A binder for this site has to grip the outside of helices, where acidic and polar side chains lie among small hydrophobic patches. Polar groups give up water when they are buried, so the problem is to supply them with partners while fitting closely to the surface. The target is a bacterial HPt domain-containing protein, and the binder is an antibody Fv. All structures and binding outcomes here come from a prediction model, and none has been measured.

Target sequence: MEWVDRKVLQQLAEDIGPDMLPVVIAVFIEEVGEQLSQLRPLYEQGEWEALARVAHSMKSSCGSYGAMTSYQQVMALEMASKQADVAEAERQLQLLEASLPQVLAFLTDYQ

Starting design: VH: QVQLQESGPGLVKPSETLSLTCSISGVPPYSISISWIRQSPGKGLEWIGYINSTGFPLYNPSLKSRLTISVDTSKNQFSLKITSVTAADTAVYYCASRDEYIPGIFAYWGQGTPVTVSS VL: EIVLTQSPATLSVSPGGRASLSCRASQSIGRALSWYQQKPGQAPRLVIYGASNRATDISPRFSGSRSGTDFNLTISRMQSGDFAVYFCQQYLILPRTFGQGTKLEIK

The predicted pose of the binder on its target:
Amino acid sequence: MEWVDRKVLQQLAEDIGPDMLPVVIAVFIEEVGEQLSQLRPLYEQGEWEALARVAHSMKSSCGSYGAMTSYQQVMALEMASKQADVAEAERQLQLLEASLPQVLAFLTDYQ
Amino acid sequence: QVQLQESGPGLVKPSETLSLTCSISGVPPYSISISWIRQSPGKGLEWIGYINSTGFPLYNPSLKSRLTISVDTSKNQFSLKITSVTAADTAVYYCASRDEYIPGIFAYWGQGTPVTVSS
Amino acid sequence: EIVLTQSPATLSVSPGGRASLSCRASQSIGRALSWYQQKPGQAPRLVIYGASNRATDISPRFSGSRSGTDFNLTISRMQSGDFAVYFCQQYLILPRTFGQGTKLEIK
């Protein structure tokens, strides 16, 4: 299974220069990894506005790096959070907790 | 150069609150992230949680209901509180800091402070 | 959470010999694995990060390697200061988790 669209990463490398791609990937891994860890506590505390803001930021990052499955999941989480839809927010959070580690692990190996 | 020092009482009674402080010096003014890690014969090394310079704590889910991690950035001091302690909380407690470039590794460690939970 | 399983629990090696320590992750973590050395009465010390990169001031006698989810630390030409407990740690996701340790002792 391919967790990241390589064409998006190739286009990103062309846009910024291939020597910069590892640098921006490292930033993505750090930032998205910390954001992933914020989601469950915010959900459990009922901090719906904060949860939506973090999901919104993650959506932009995932899209820019071609992580399209995770993109859809954070988009759905953002929408559920704005609606305070507890069941849908947890469903998407569980999906993200399974998918994002795979995205991050793939990116640690991407050249 | 980053230097870390843990402090607090070495003996805590069961059901009371364990409270520790980590003082940090020599740190660049950005990207300060302190983790608390403990080591016990029963569980080895266990990551407790961390807090970054923005003050948002992230806790190990196995302990989260009993934890408070906080920071006083004006004093470069970090605290750990664990409520309702039992003998299972007996351990050496460390604070540790990340590498400048790689989050999640522990490049700098305090000397550790032993804590015993006993009647 | 990601479980790291180290083997063996104890390894006996003669001075000047070679040690190989194993750490296996319960799921893919890419290269996000570090190794620490801990001597009695001391805090752990970082020796390897990124599966294979030596930390600052670590002897080239230490090397790390990876095959999938299996990671190894190799120490060649063992010196007296190398006999210690070694831990692996994953840093791909939170919570950070450690292996249970391998004690490396004089044969």
């Amino acid at each position: 299974m391919e967790w990241v669209d390589r064409k998006v990463l190739q286009q990103l490398a062309e846009d910024i220069g291939p020597d910069m791609l590892p640098v921006v990937i490292a930033v993505f891994i750090e930032e998205v990894g910390e954001q992933l860890s914020q989601l469950r506590p915010l959900y459990e505390q009922g901090e719906w506005e904060a949860l939506a803001r973090v999901a919104h930021s993650m959506k932009s990052s995932c899209g820019s790096y071609g992580a399209m499955t995770s993109y859809q999941q954070v988009m759905a989480l953002e929408m559920a959070s704005k609606q305070a839809d507890v069941a849908e927010a947890e469903r998407q959070l569980q999906l993200l907790e399974a998918s994002l580690p795979q995205v991050l692990a793939f990116l640690t190996d991407y050249q | 150069q980053v230097q870390l020092q843990e402090s607090g009482p070495g003996l805590v009674k069961p059901s009371e609150t364990l409270s520790l402080t980590c003082s940090i010096s020599g740190v660049p003014p950005y990207s300060i992230s302190i983790s608390w890690i403990r080591q016990s014969p029963g569980k080895g090394l266990e990551w407790i949680g961390y807090i970054n310079s923005t003050g948002f704590p992230l806790y190990n889910p196995s302990l989260k209901s009993r934890l408070t991690i906080s920071v006083d950035t004006s004093k470069n001091q970090f605290s750990l509180k664990i409520t309702s302690v039992t003998a299972a909380d007996t351990a050496v407690y460390y604070c540790a800091s990340r590498d400048e470039y790689i989050p999640g590794i522990f490049a700098y460690w305090g000397q550790g402070t032993p804590v015993t939970v006993s009647s | 959470e990601i479980v790291l399983t180290q083997s063996p629990a104890t390894l006996s090696v003669s001075p000047g010999g070679r040690a190989s320590l194993s750490c296996r992750a319960s799921q893919s973590i890419g290269r996000a694995l570090s190794w620490y050395q801990q001597k009695p009465g001391q805090a752990p010390r970082l020796v390897i990060y990124g599966a294979s990169n030596r930390a600052t001031d670590i002897s080239p006698r230490f090397s790390g390697s990876r095959s999938g989810t299996d990671f190894n630390l190799t120490i060649s030409r063992m010196q007296s200061g190398d006999f210690a407990v070694y831990f692996c740690q994953q840093y791909l996701i939170l919570p950070r988790t450690f292996g249970q340790g391998t004690k490396l002792e004089i044969k």

Heavy-chain residues are prefixed H:, light-chain residues L:, and target residues have no prefix. Numbering is sequential along each chain and follows no antibody scheme. Each variant is compared with the parent sequence, the best design so far.

In the starting model, H:Y50 hydrogen-bonds to E34, while H:R98, H:K64 and L:R66 form salt bridges with E30, E44 and D109, respectively.

Predicted change in binding for H:E100L: a decrease. This CDR-H3 glutamate has no steady target contact, yet with leucine the model finds no reliable pose. The contacts do not explain the loss, and the parent sequence stays.

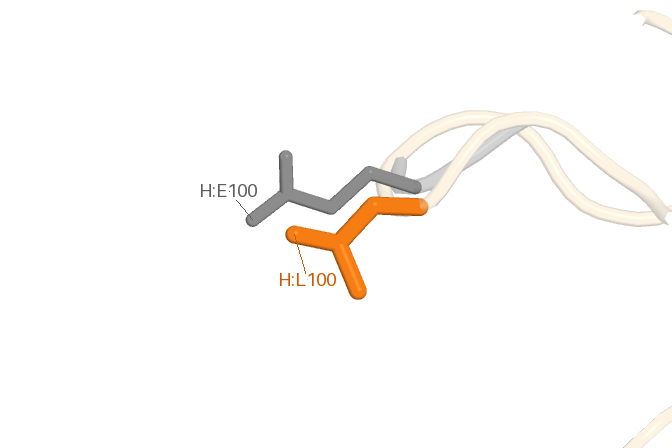
H:E100L overlaid on the parent pose, with no target residue near enough to draw; close-ups show old side chains in gray, new ones in orange and target residues in blue. The close-ups each come from a single predicted structure, whose polar contacts are dashed; a bond that most other predictions lack is treated as absent in the text.

At first look, L:L94V seems to hurt predicted binding. The CDR-L3 leucine rests against S37, and the valine variant cannot be placed with confidence. The shorter side chain may fall short of the helix.

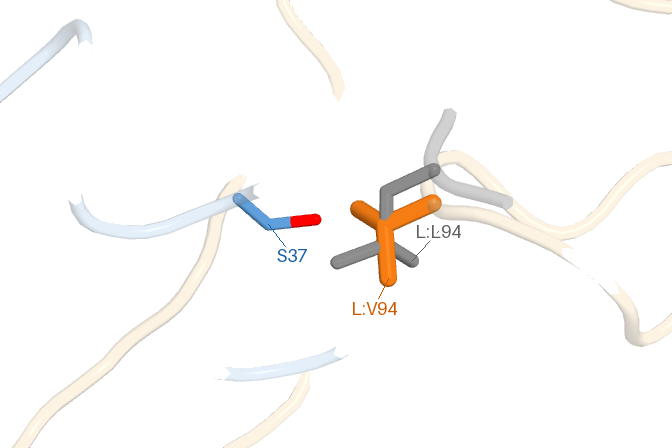
L:L94V beside target S37.

For H:L58Q, the computed call is strongly unfavorable. Leucine in CDR-H2 also lies against S37, whereas glutamine leaves the docking uncertain. A flexible amide may be a poor substitute for a nonpolar packing surface.

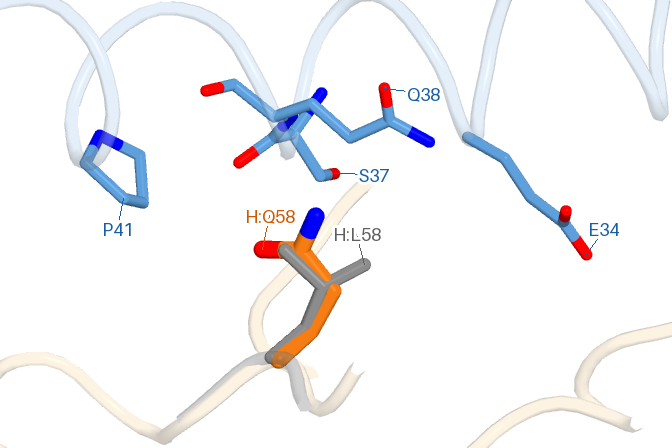
H:L58Q overlaid on the parent pose, with target E34, S37, Q38 and P41.

Swapping in L:G30E is expected to give a much weaker binder. The CDR-L1 glycine grazes A105, T108 and D109, and no dependable pose survives its replacement. Glutamate probably crowds the helix, and its charge may also repel D109.

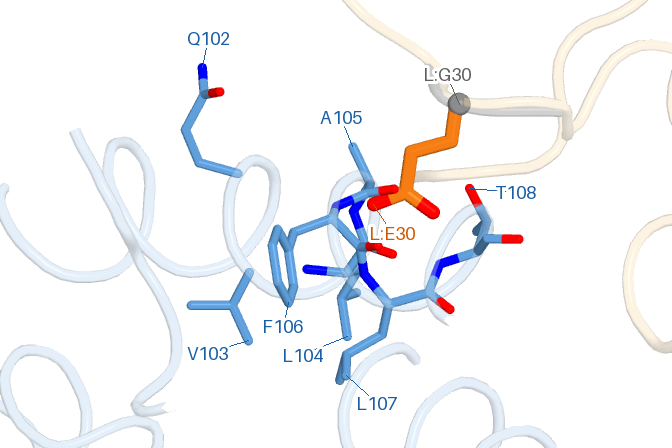
L:G30E overlaid on the parent pose, with target Q102 through T108.

With H:F56L and L:L92D together, the variant is predicted to rank far below the parent sequence. H:F56 in CDR-H2 sits against Q38, and L:L92 in CDR-L3 covers L104 and A105, but the variant has no settled placement. A carboxylate on that hydrophobic patch is plausibly costly, though the lost aromatic ring could matter too.

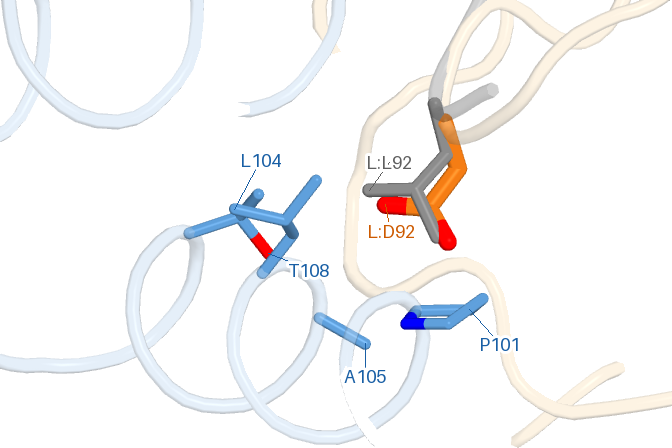
L:L92D overlaid on the parent pose, with target P101, L104, A105 and T108.

The H:P103F variant is modelled to bind much more weakly. Proline in CDR-H3 leans on E30, and with phenylalanine the complex is poorly defined. In this parent sequence, the loop may depend on proline's restricted backbone.

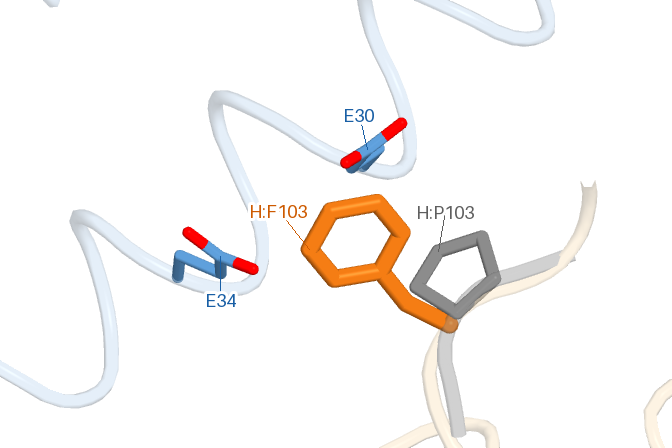
H:P103F overlaid on the parent pose, with target E30 and E34.

Predicted change for L:I29L: a large decrease. This CDR-L1 isoleucine only brushes A105 and T108, yet leucine yields no trustworthy pose. Such light contact explains little, and the altered branching may instead disturb the loop.

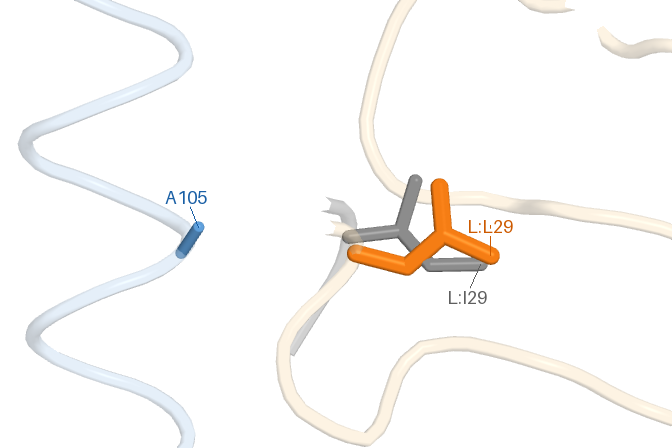
L:I29L overlaid on the parent pose, with target A105.

L:Q27M appears to hurt modelled binding. Glutamine in CDR-L1 makes only glancing contact with P101, and the methionine variant docks ambiguously. The contacts offer no clear cause.

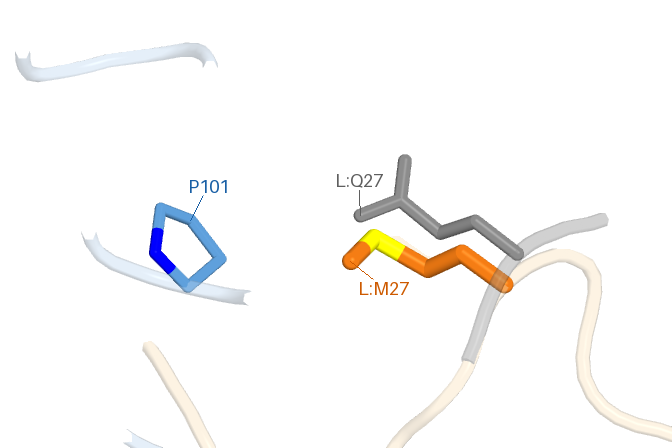
L:Q27M beside target P101.

The computed verdict on L:I93L is unfavorable. Isoleucine in CDR-L3 lies against P101, while leucine gives no reliable placement in this parent sequence. Both are equally large and nonpolar, so the difference probably concerns shape.

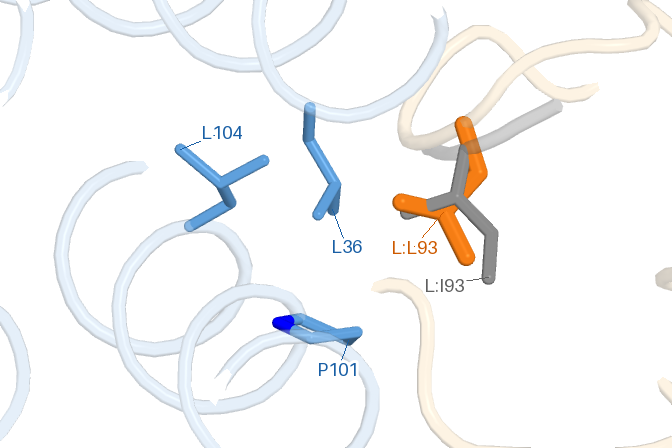
L:I93L with target L36, P101 and L104.

Introducing L:G30H with L:R31H is expected to leave a much weaker binder. In the parent sequence, glycine skims the helix and L:R31 makes a backbone hydrogen bond with T108. The variant's pose is unresolved. Crowding at L:30 would agree with L:G30E, but the two mutations cannot be separated.

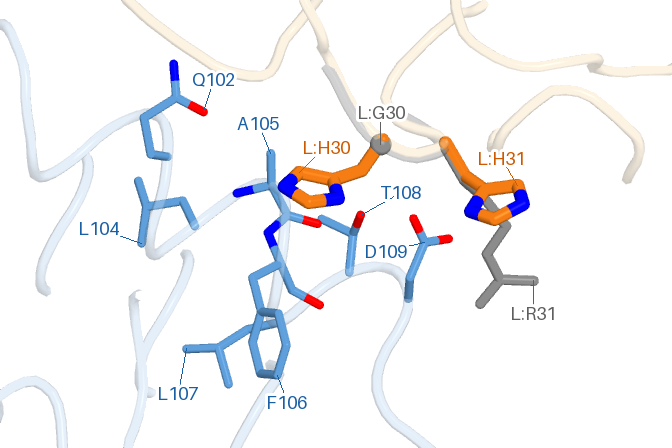
L:G30H and L:R31H overlaid on the parent pose, with target Q102 and L104 through D109.

With H:P103T, the predicted rank falls below the parent sequence. Proline's contact with E30 gives way to an uncertain pose. A small polar residue also fares worse here, which suggests that bulk alone does not explain H:P103F.

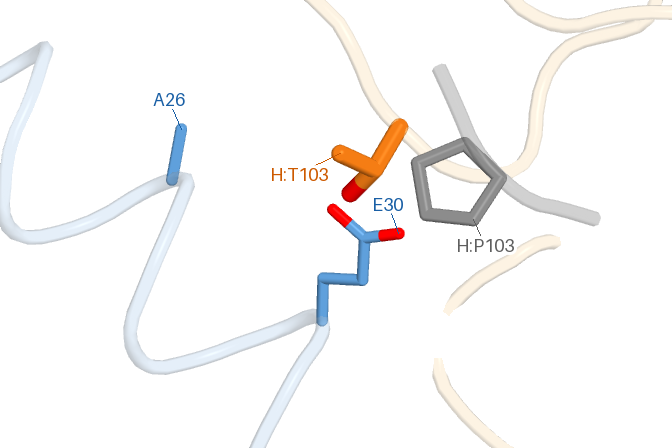
H:P103T with target A26 and E30.

The H:P103Y variant is also computed to bind more weakly. Tyrosine offers a hydroxyl near acidic residues, but no dependable arrangement replaces proline's packing against E30. The loss is milder than with phenylalanine, for no evident reason.

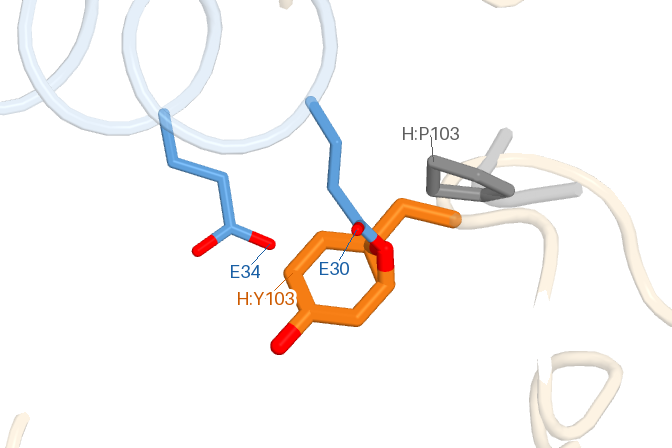
H:P103Y with target E30 and E34.

Predicted change for H:L58K: a large decrease. Where leucine meets S37, lysine leaves the binder without a settled position. As with glutamine, a flexible chain with a polar tip seems ill suited, even with acidic E34 nearby.

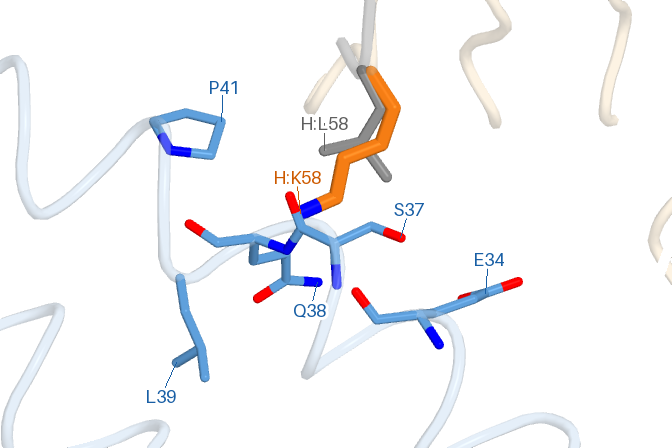
H:L58K overlaid on the parent pose, with target E34, S37, Q38, L39 and P41.

H:L58Y seems to help predicted binding greatly. In place of leucine's contact with S37, tyrosine lies against E34 and Q38 and hydrogen-bonds to Q38. Its rigid ring probably supplies the packing surface that glutamine and lysine lack, while still offering a polar group. The gain comes despite the loss of the H:F56 contact with Q38 and the H:K64 salt bridge with E44. This variant becomes the parent sequence.

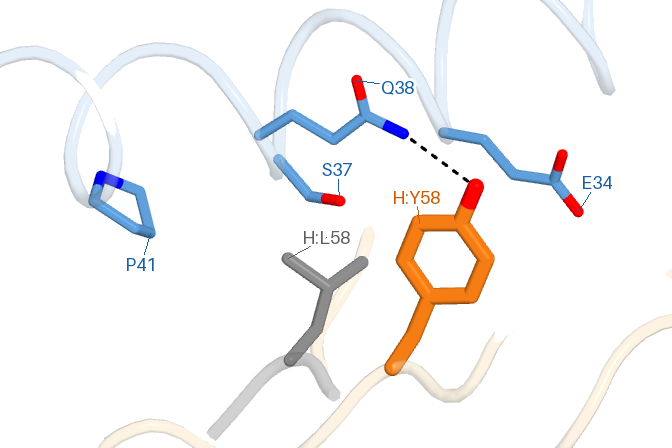
H:L58Y with target E34, S37, Q38 and P41.

For L:I93L on the new parent sequence, the computed call is favorable. Leucine packs against P101 just as isoleucine does, so the contacts do not account for the gain. The same mutation lost ground before H:L58Y, which may have settled the complex in a way that suits leucine's shape. L:I93L is carried forward.

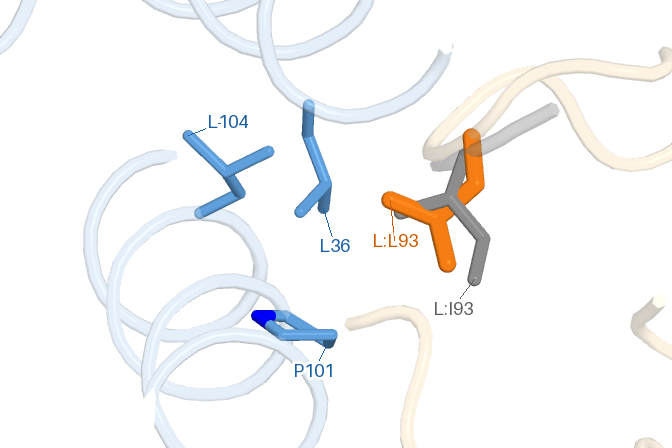
L:I93L with target L36, P101 and L104.

Swapping in L:G30L and L:L92Y is expected to give a much weaker binder. Glycine's light touch on the helix and leucine's cover of L104 and A105 give way to an ill-defined complex. Both mutations add bulk near A105, and either could obstruct it. The parent sequence stays.

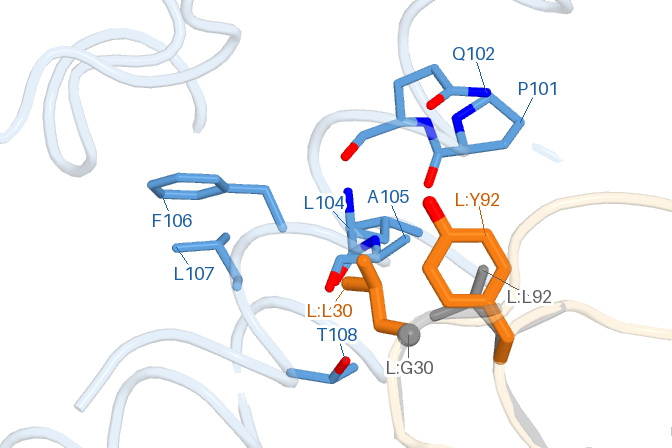
L:G30L and L:L92Y overlaid on the parent pose, with target P101, Q102 and L104 through T108.

With H:R98K, the variant is predicted to rank alongside the parent sequence. The CDR-H3 arginine forms a salt bridge with E30, which lysine scarcely reaches. That particular bridge therefore seems dispensable, but with no gain, arginine is retained.

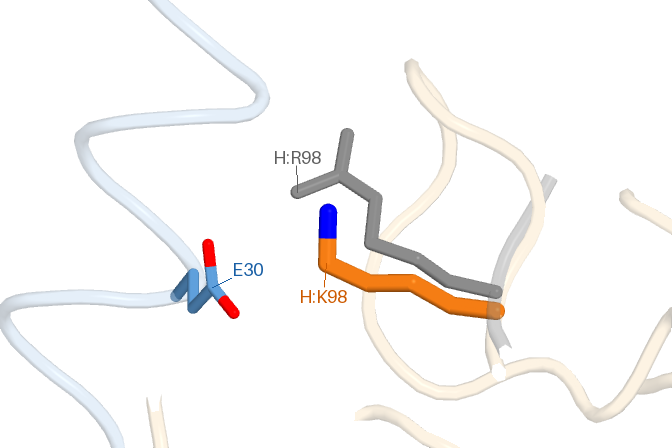
H:R98K beside target E30.

The variant combining H:P103F and L:R31K is modelled to bind more strongly. Proline meets only E30, whereas phenylalanine extends over A26 and V27 as well. In the parent sequence, L:R31 hydrogen-bonds to T108, packs against T108 and D109, and forms a salt bridge with D109. Lysine keeps just a backbone hydrogen bond with T108 and packing against D109. Meanwhile E30 loses H:R98, but gains a salt bridge from L:R96 and a hydrogen bond from H:Y50.

Covering the nonpolar patch is a plausible benefit, but neither mutation is isolated on this parent sequence. Since H:P103F alone fared badly at the start, its effect appears to depend on L:R31K, the earlier mutations or both. The pair is carried forward.

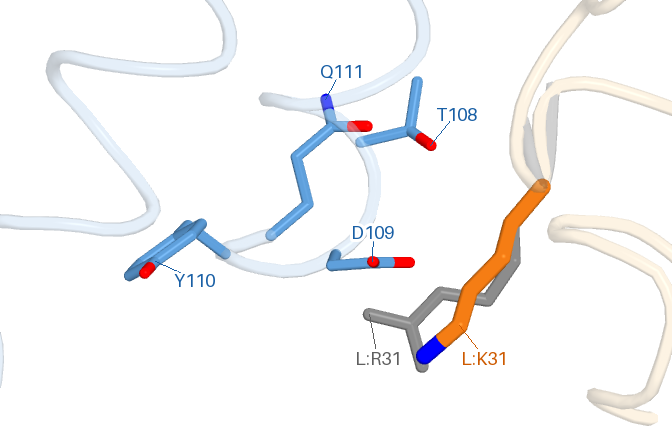
L:R31K with target T108, D109, Y110 and Q111.

The best design overall carries H:L58Y, H:P103F, L:R31K and L:I93L. It is predicted to bind far better than the starting design, with a confidently modelled interface.

Final design: VH: QVQLQESGPGLVKPSETLSLTCSISGVPPYSISISWIRQSPGKGLEWIGYINSTGFPYYNPSLKSRLTISVDTSKNQFSLKITSVTAADTAVYYCASRDEYIFGIFAYWGQGTPVTVSS VL: EIVLTQSPATLSVSPGGRASLSCRASQSIGKALSWYQQKPGQAPRLVIYGASNRATDISPRFSGSRSGTDFNLTISRMQSGDFAVYFCQQYLLLPRTFGQGTKLEIK

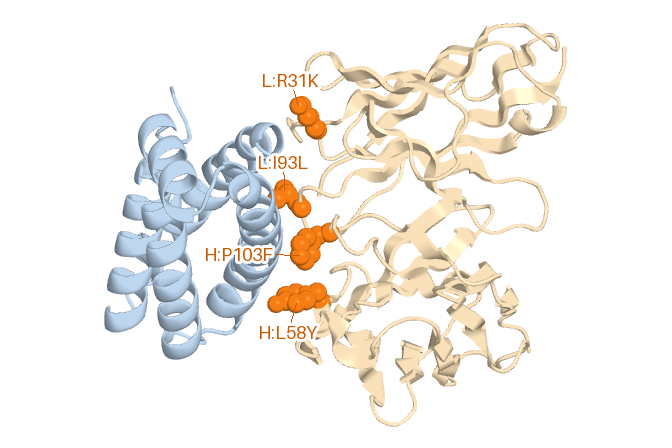
The final complex, with the target in pale blue, the binder in pale orange and side chains that differ from the start as orange spheres.

Against this target, the predictions favor close packing with polar partners for the acidic residues. The clearest preference is tyrosine at H:58, which lies across E34 and Q38 and hydrogen-bonds to Q38. Around it, H:Y50 bonds to E30 and E34, and H:N52 to E34. Arginines at L:96 and L:66 pair with E30 and D109, although these residues are untested by mutation.

The favored light chain presents leucines from CDR-L3, with L:92 on L104 and A105, L:93 on P101, and L:94 on E34 and S37. Leucine at L:93 is preferred only once H:Y58 is present. Phenylalanine at H:103, over A26 and V27, and lysine at L:31, beside T108 and D109, are supported only as a pair in that improved background.

The predictions argue for keeping glycine at L:30, since every variant with a side chain there fares much worse, and for leaving L:Q27, L:I29 and H:E100 alone despite their sparse contacts. They disfavor flexible polar residues at H:58, a shorter side chain at L:94 and, less certainly, charge or extra bulk at L:92.